Q: The target is a bacterial acyl carrier protein: MADTLERVKALFIEKLEIKAEALTPEATLESLGLDSLDKIEFVFTLEDEFKISFPERKIELNTVQDVINIIDKLIAEKQAKA
The starting minibinder is: SLEEEEALVERILNEILEAIISTLESKGFIVDRGSVFLAEKGGVYLIVVGIDARRKSDPGRPVRVLIERPVSEDAVDEMIDAILEELNQ

Predicted starting complex, target first:
């Protein structure tokens, strides 16, 4: 949780040049300036960082908290399959 | 129902991605990963695709292609053509 949050925030800052003060759990990715291409590219970045695979379809990535939640879920699912 | 419509959309998107990947592989590329989803922009639905791929003959040169097109019968062929153009540069 804390490790996921800090790692995700670092990626938002480093890869998307988003200011740290804008990265609240309630912030929407739209409000942070991400368009559809930004989102799919960021999914690849997250997959690389966390060694996970996002499903190939609609993932609800509305807010920063949504991103954290799905990453934790996918990590847990990966561990359960192992 | 809404659940049936979402499942159909998911199936269609998976078929689109599979067609893109299969075509790229048939043309001598290694596809390291691909992703697809449906987006909406200004009231228009878009198919959004991300591909990480490289040529079998030049495996040390990976390329990432990010592309979006309005939903249409021609969108898949248009995306494949555009992806191939990027990969062949």
């Amino acid at each position: 949780m804390a490790d996921t949050l800090e790692r995700v925030k670092a990626l938002f800052i480093e890869k998307l040049e988003i200011k740290a003060e804008a990265l609240t759990p309630e912030a929407t990715l739209e409000s942070l300036g991400l368009d559809s291409l930004d989102k799919i590219e960021f999914v690849f970045t997250l997959e690389d960082e966390f060694k996970i695979s996002f499903p190939e379809r609609k993932i609800e990535l509305n807010t920063v908290q949504d991103v954290i939640n799905i990453i934790d879920k996918l990590i847990a699912e990966k561990q359960a399959k192992a | 129902s809404l659940e049936e419509e979402e499942a159909l959309v998911e199936r269609i998107l998976n078929e689109i991605l599979e067609a893109i990947i299969s075509t790229l592989e048939s043309k001598g590329f290694i596809v390291d990963r691909g992703s697809v989803f449906l987006a909406e922009k200004g009231g228009v639905y878009l198919i959004v695709v991300g591909i990480d791929a490289r040529r079998k003959s030049d495996p040390g040169r990976p390329v990432r292609v990010l592309i979006e097109r309005p939903v249409s019968e021609d969108a898949v062929d248009e995306m494949i053509d555009a992806i191939l153009e990027e990969l062949n540069q």
Where do they meet?

A: The site spans target helix residues S36, L37, I40, E41, F44, T45, E47 and D48, and loop residues D35, E56 and R57. The binder presents three strands and its first helix. All structures and binding outcomes here are computed, not measured.

Q: The first round tries E10->V in the binder's first helix, where the glutamate rests on target R57. Is it predicted to bind more strongly?

A: No, it appears comparable, so the starting design stays. Valine touches target K58 instead, suggesting that the glutamate adds little.

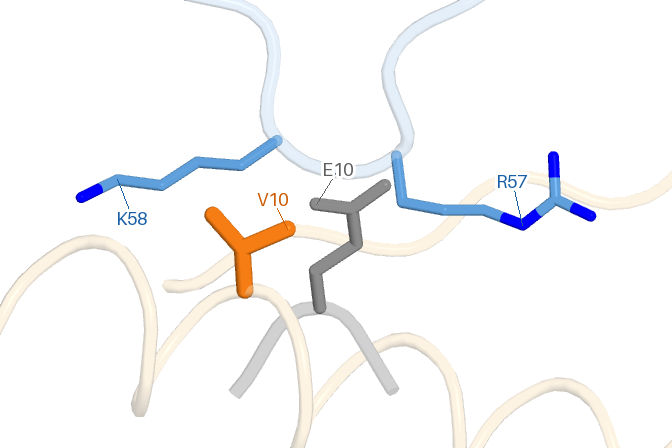
E10->V near target R57 and K58, with the old side chain gray, the new one orange and target residues blue. These views use one predicted model apiece and draw its polar contacts as dashes; the discussion ignores those that don't recur across predictions.

Q: Next come E10->D and F37->Q. Binder F37, on the first strand, lies against target S36 and I40. Does the model favor this over the running best?

A: Yes, predicted binding is tighter, and both substitutions carry forward. Binder D10 forms a salt bridge with target R57, Q37 still touches target I40, and binder R64 gains a bridge to target D48. Better charge pairing may explain the gain, though neither substitution is isolated.

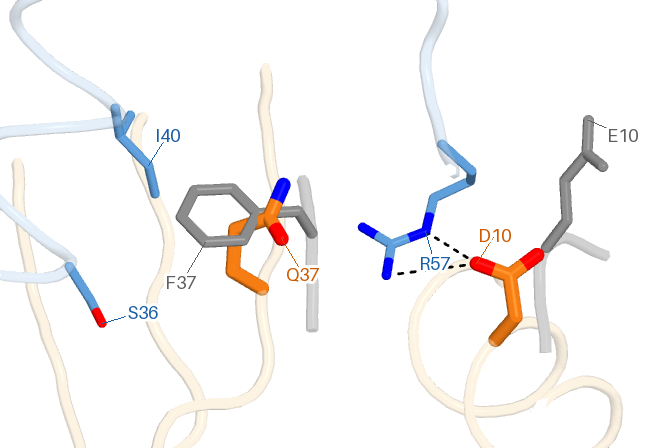
F37->Q and E10->D with target S36, I40 and R57.

Q: In the binder's first helix, L13 grazes target R57 and A19 makes no lasting contact. Are L13->I and A19->F favorable?

A: They are predicted to be neutral and are not kept. Neither new side chain settles on the target, so their hydrophobic surface probably goes unused.

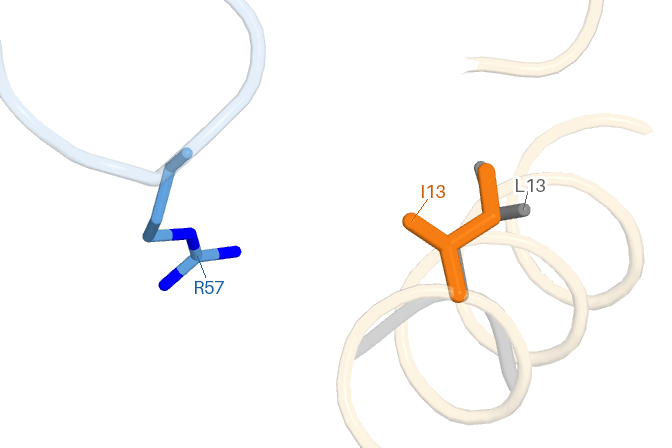
L13->I beside target R57.

Q: Binder N14, on that helix, brushes target R57, while V36, on the first strand, hydrogen-bonds to it through the backbone. Should N14->Q with V36->Q bind more strongly?

A: No, predicted binding is far weaker. The backbone bond disappears, as does binder D10's salt bridge, and the glutamines only skim target E56 and I40. Valine favors strand geometry, so its removal may unsettle this edge, but either substitution could be responsible.

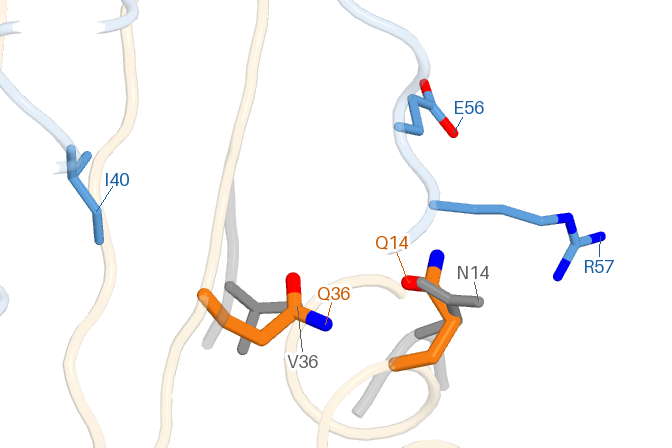
N14->Q and V36->Q with target I40, E56 and R57.

Q: Binder R64, on the third strand, lies against target F44 and pairs with D48. Does R64->D tighten the modelled binding?

A: No, it is predicted to be much weaker, with no reliable placement of the binder. Aspartate probably lacks the reach to cover target F44 and brings negative charge toward D48.

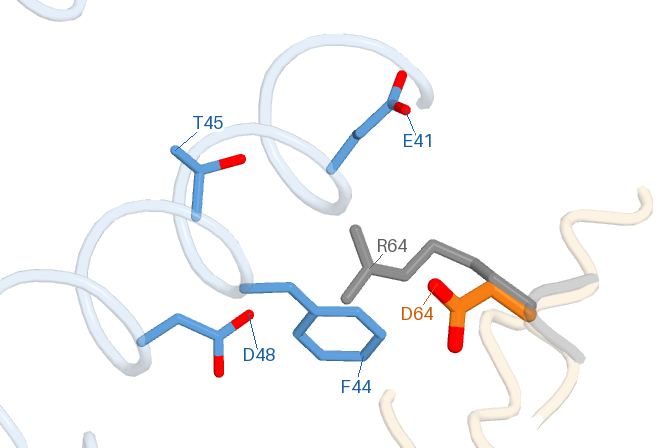
R64->D laid onto the earlier pose, with target E41, F44, T45 and D48.

Q: Binder K41, on the first strand, just reaches target D35, and E68, on the third, touches L37. Is K41->E with E68->N favorable?

A: Yes, the prediction is favorable, and this becomes the running best. Binder E41 hydrogen-bonds to target S36 and its backbone, while N68 keeps the contact with target L37. Binder S35, V36 and Q37 also gain hydrogen bonds to target E56. These bonds may outweigh the like charge of target D35 nearby, though the substitutions share the credit.

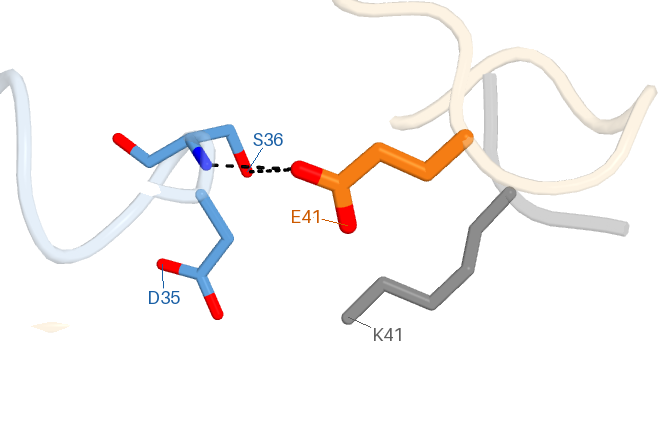
K41->E with target D35 and S36.

Q: Binder D10 pairs with target R57, and binder S35 touches target F44 and bonds to E56. Are D10->M and S35->Y expected to strengthen binding?

A: No, they appear to weaken it greatly. Tyrosine contacts target V43, F44, E47, F54 and I59, but methionine hardly reaches R57, and binder V36 loses its backbone bonds to target E56 and R57. The bulky ring may gain its packing by displacing that loop.

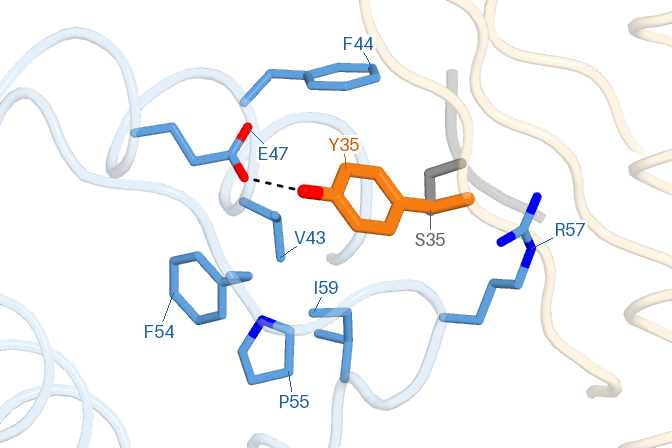
S35->Y among target V43, F44, E47, F54 and R57.

Q: The next round combines I12->N, at a binder helix position without steady target contact, and Q37->F. That glutamine touches target I40 and bonds to E56. Is the predicted binding tighter?

A: No, it is weaker in the model. Phenylalanine lies against target S36 and I40 but cannot make glutamine's hydrogen bonds, and binder D10 and N14 lose their links to target R57. A polar position 37 seems preferable, although I12->N could also disturb the helix.

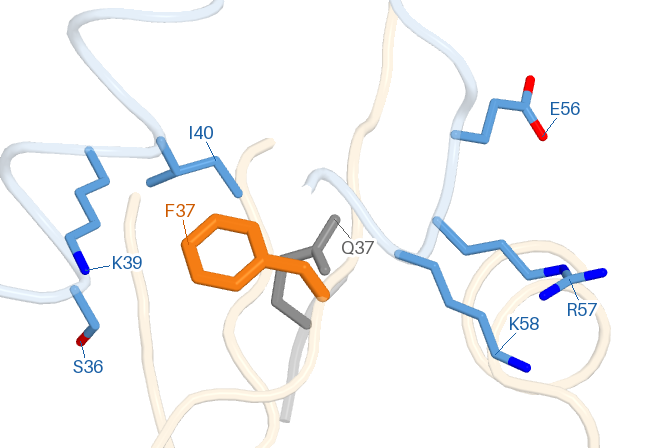
Q37->F with target S36, I40, E56 and R57.

Q: Is R64->Y favorable, replacing the binder arginine that contacts target F44 and D48?

A: No, it is predicted to be strongly unfavorable, and the docking becomes uncertain. A ring could in principle meet target F44, but it cannot form a salt bridge with D48. Together with the aspartate result, this suggests a need for a long, positive side chain.

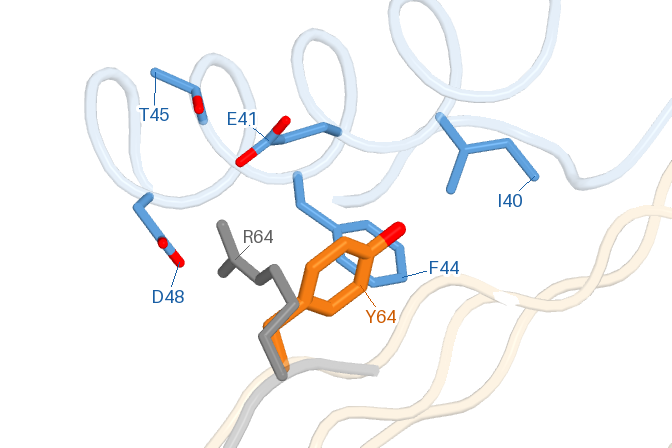
R64->Y laid onto the earlier pose, with target I40, E41, F44, T45 and D48.

Q: Binder D10 pairs with target R57, and binder E41 bonds to target S36. Are D10->L and E41->R predicted to bind more strongly?

A: No, they appear comparable, so the running best stands. Leucine finds no stable contact, while the binder shifts and R41 forms salt bridges with target D35 and D38. These may offset the lost bonds, so neither original acid looks indispensable.

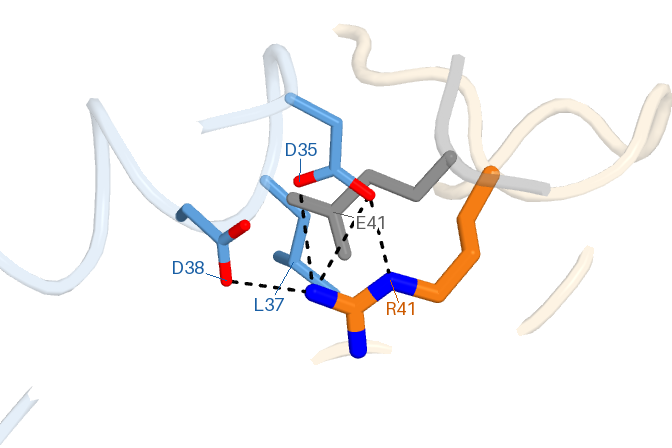
E41->R with target D35, L37 and D38, the old binder laid onto the new pose.

Q: What about D10->S with V36->N? The binder's aspartate pairs with target R57, and its valine makes backbone bonds to E56 and R57.

A: Predicted binding is far weaker. Serine only grazes target K58, asparagine only grazes I40, and the backbone bonds vanish. Since D10 was replaced without a net cost in the previous round, losing the strand-favoring valine is the likelier cause.

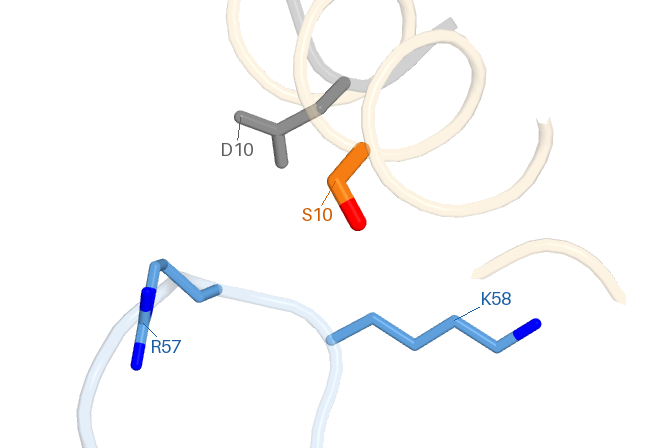
D10->S near target R57 and K58.

Q: On the binder's second strand, I51 brushes target F44 and D52 rests against it. Is I51->V with D52->Y favorable?

A: No, the prediction is much worse. Valine still only brushes target F44, and tyrosine scarcely meets F44 or D48. Binder R33 loses its bonds to the target's F44 backbone and D48, so the smaller aspartate may help position that arginine. The two substitutions are not separated, however.

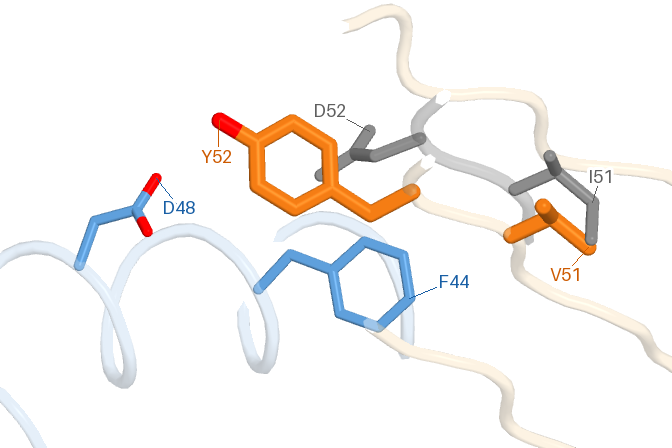
D52->Y and I51->V with target F44 and D48.

Q: Binder R33, on the first strand, lies on target F44, bonds to its backbone and pairs with E47 and D48. Should R33->F bind more strongly?

A: No, it appears to bind far more weakly, and no trustworthy pose emerges. Phenylalanine offers packing but neither charge nor a side-chain hydrogen bond donor, which this acidic patch probably requires.

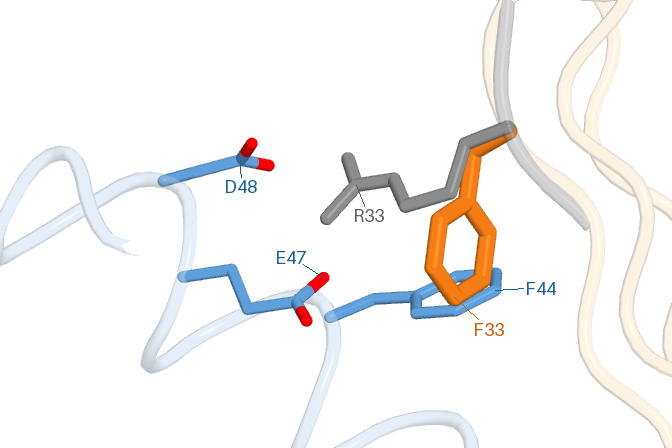
R33->F laid onto the earlier pose, with target F44, E47 and D48.

Q: D10->E and N68->E restore starting residues where the binder pairs with target R57 and touches L37. Does the modelled binding tighten?

A: No, it is predicted to weaken. Both glutamates keep touching those residues, but the salt bridge is gone, along with some hydrogen bonds to target E56 and S36. The longer side chains may fit less well, or added negative charge may be unwelcome near this acidic surface.

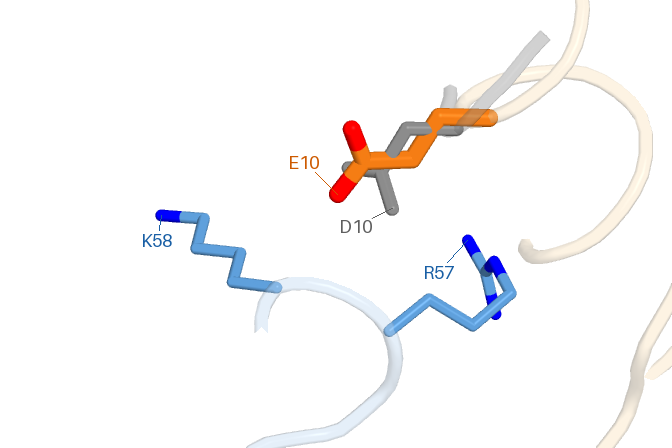
D10->E near target R57 and K58.

Q: Binder V36 makes backbone bonds to target E56 and R57, and V48, on the second strand, nestles against S36, L37 and I40. Is V36->Y with V48->K favorable?

A: No, it is expected to be strongly unfavorable. Y36 makes backbone bonds to target R57 and I59, binder D10 switches to target K58, and K48 loses target I40. Rearranging the loop contacts or placing a charge on a hydrophobic patch could each be costly.

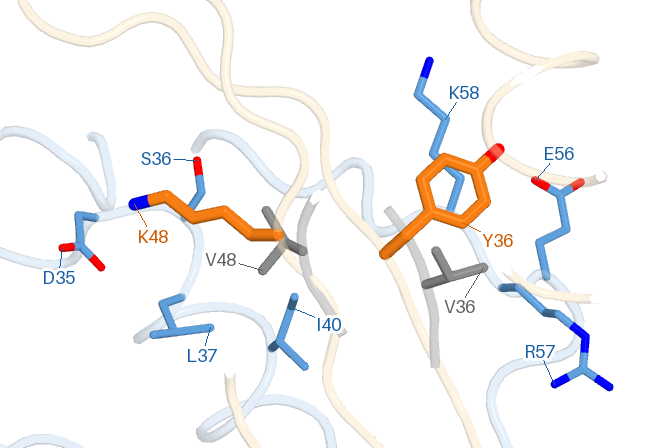
V48->K and V36->Y with target S36, L37, I40, E56, R57 and K58.

Q: Binder N14 hydrogen-bonds to target R57. Is N14->D predicted to bind more strongly?

A: Yes, it appears stronger and becomes the running best. D14 forms a salt bridge with target R57, and binder Q37 gains a hydrogen bond to that arginine too. Aspartate keeps nearly the same shape while adding a complementary charge, which likely explains the gain.

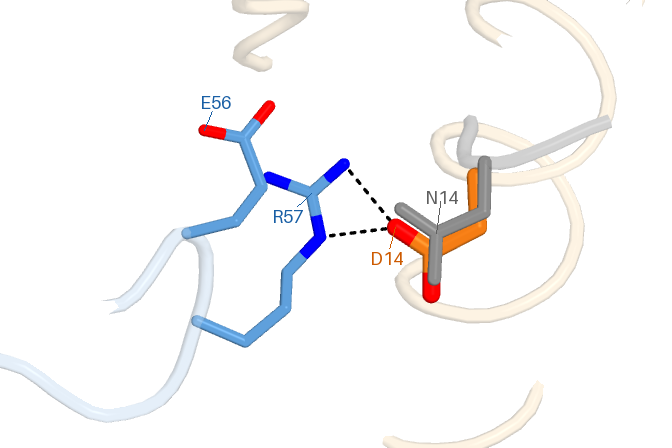
N14->D with target E56 and R57.

Q: Does R33->E give tighter modelled binding, replacing the binder arginine that contacts target F44, E47 and D48?

A: No, predicted binding is much weaker. The binder shifts, E33 bonds to target S53, and binder S35 and V36 lose their bonds to target E56. Repulsion from the target's E47 and D48 probably drives the move.

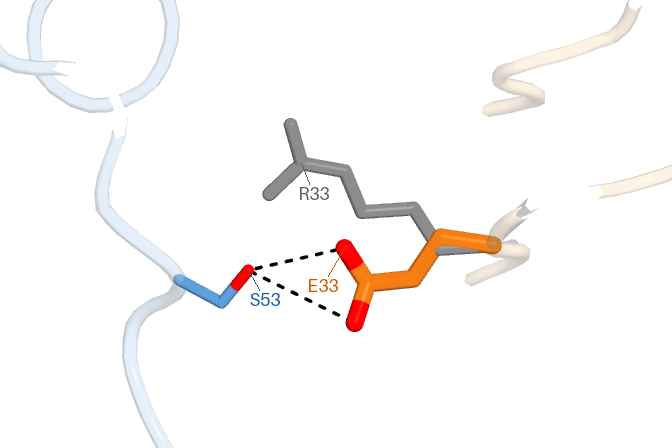
R33->E with target S53, the old binder laid onto the new pose.

Q: Is R33->F with V36->Y favorable? The binder's arginine holds target F44, E47 and D48, and its valine bonds to E56 and R57.

A: No, it is predicted to be far worse, with no dependable pose. R33->F alone had that effect earlier, so V36->Y shows no sign of rescuing it.

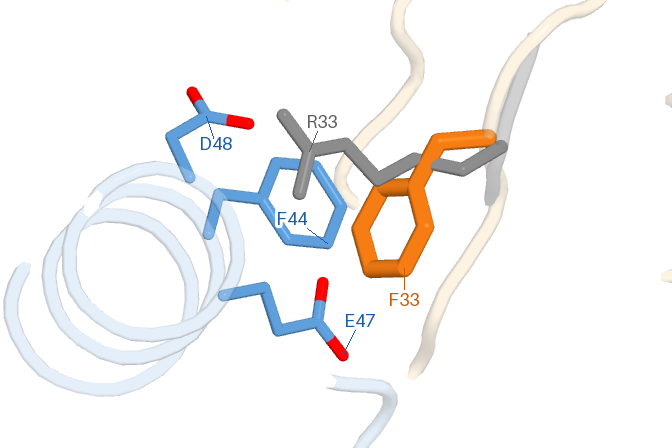
R33->F laid onto the earlier pose, with target F44, E47 and D48.

Q: Which design is best overall?

A: The one carrying E10->D, N14->D, F37->Q, K41->E and E68->N, with a confidently modelled interface and far better predicted binding than the start: SLEEEEALVDRILDEILEAIISTLESKGFIVDRGSVQLAEEGGVYLIVVGIDARRKSDPGRPVRVLINRPVSEDAVDEMIDAILEELNQ

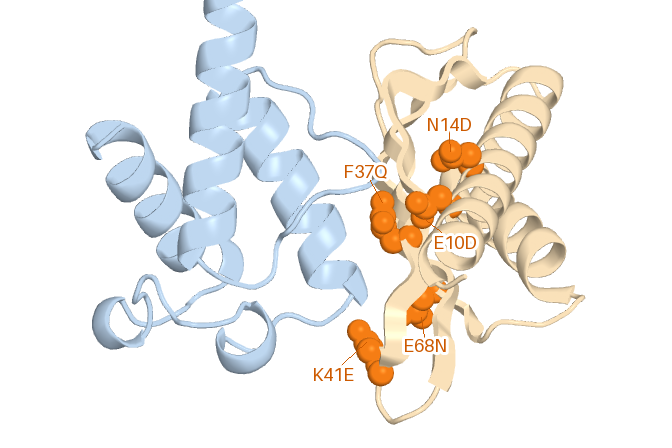
The final complex, with the target pale blue, the binder pale orange and side chains that differ from the start as orange spheres.

Q: What does this target want from a binder?

A: The predictions most clearly favor arginines at binder positions 33 and 64, covering target F44 and pairing with its acidic neighbors. Aromatic or acidic replacements fare badly at both. Target R57 favors aspartate at binder position 14 and, less certainly, at 10.

Evidence from combined substitutions favors binder S35, V36 and Q37 along the target's E56 and R57 loop, a small hydrophobic V48 against target L37 and I40, and a compact D52 beside target F44. Binder E41 with N68 suits target S36 and L37, though arginine at 41 is tolerated alongside D10->L. The predictions discourage bulky rings at binder positions 35, 36, 37 and 52, and added packing that sacrifices the loop's hydrogen bonds.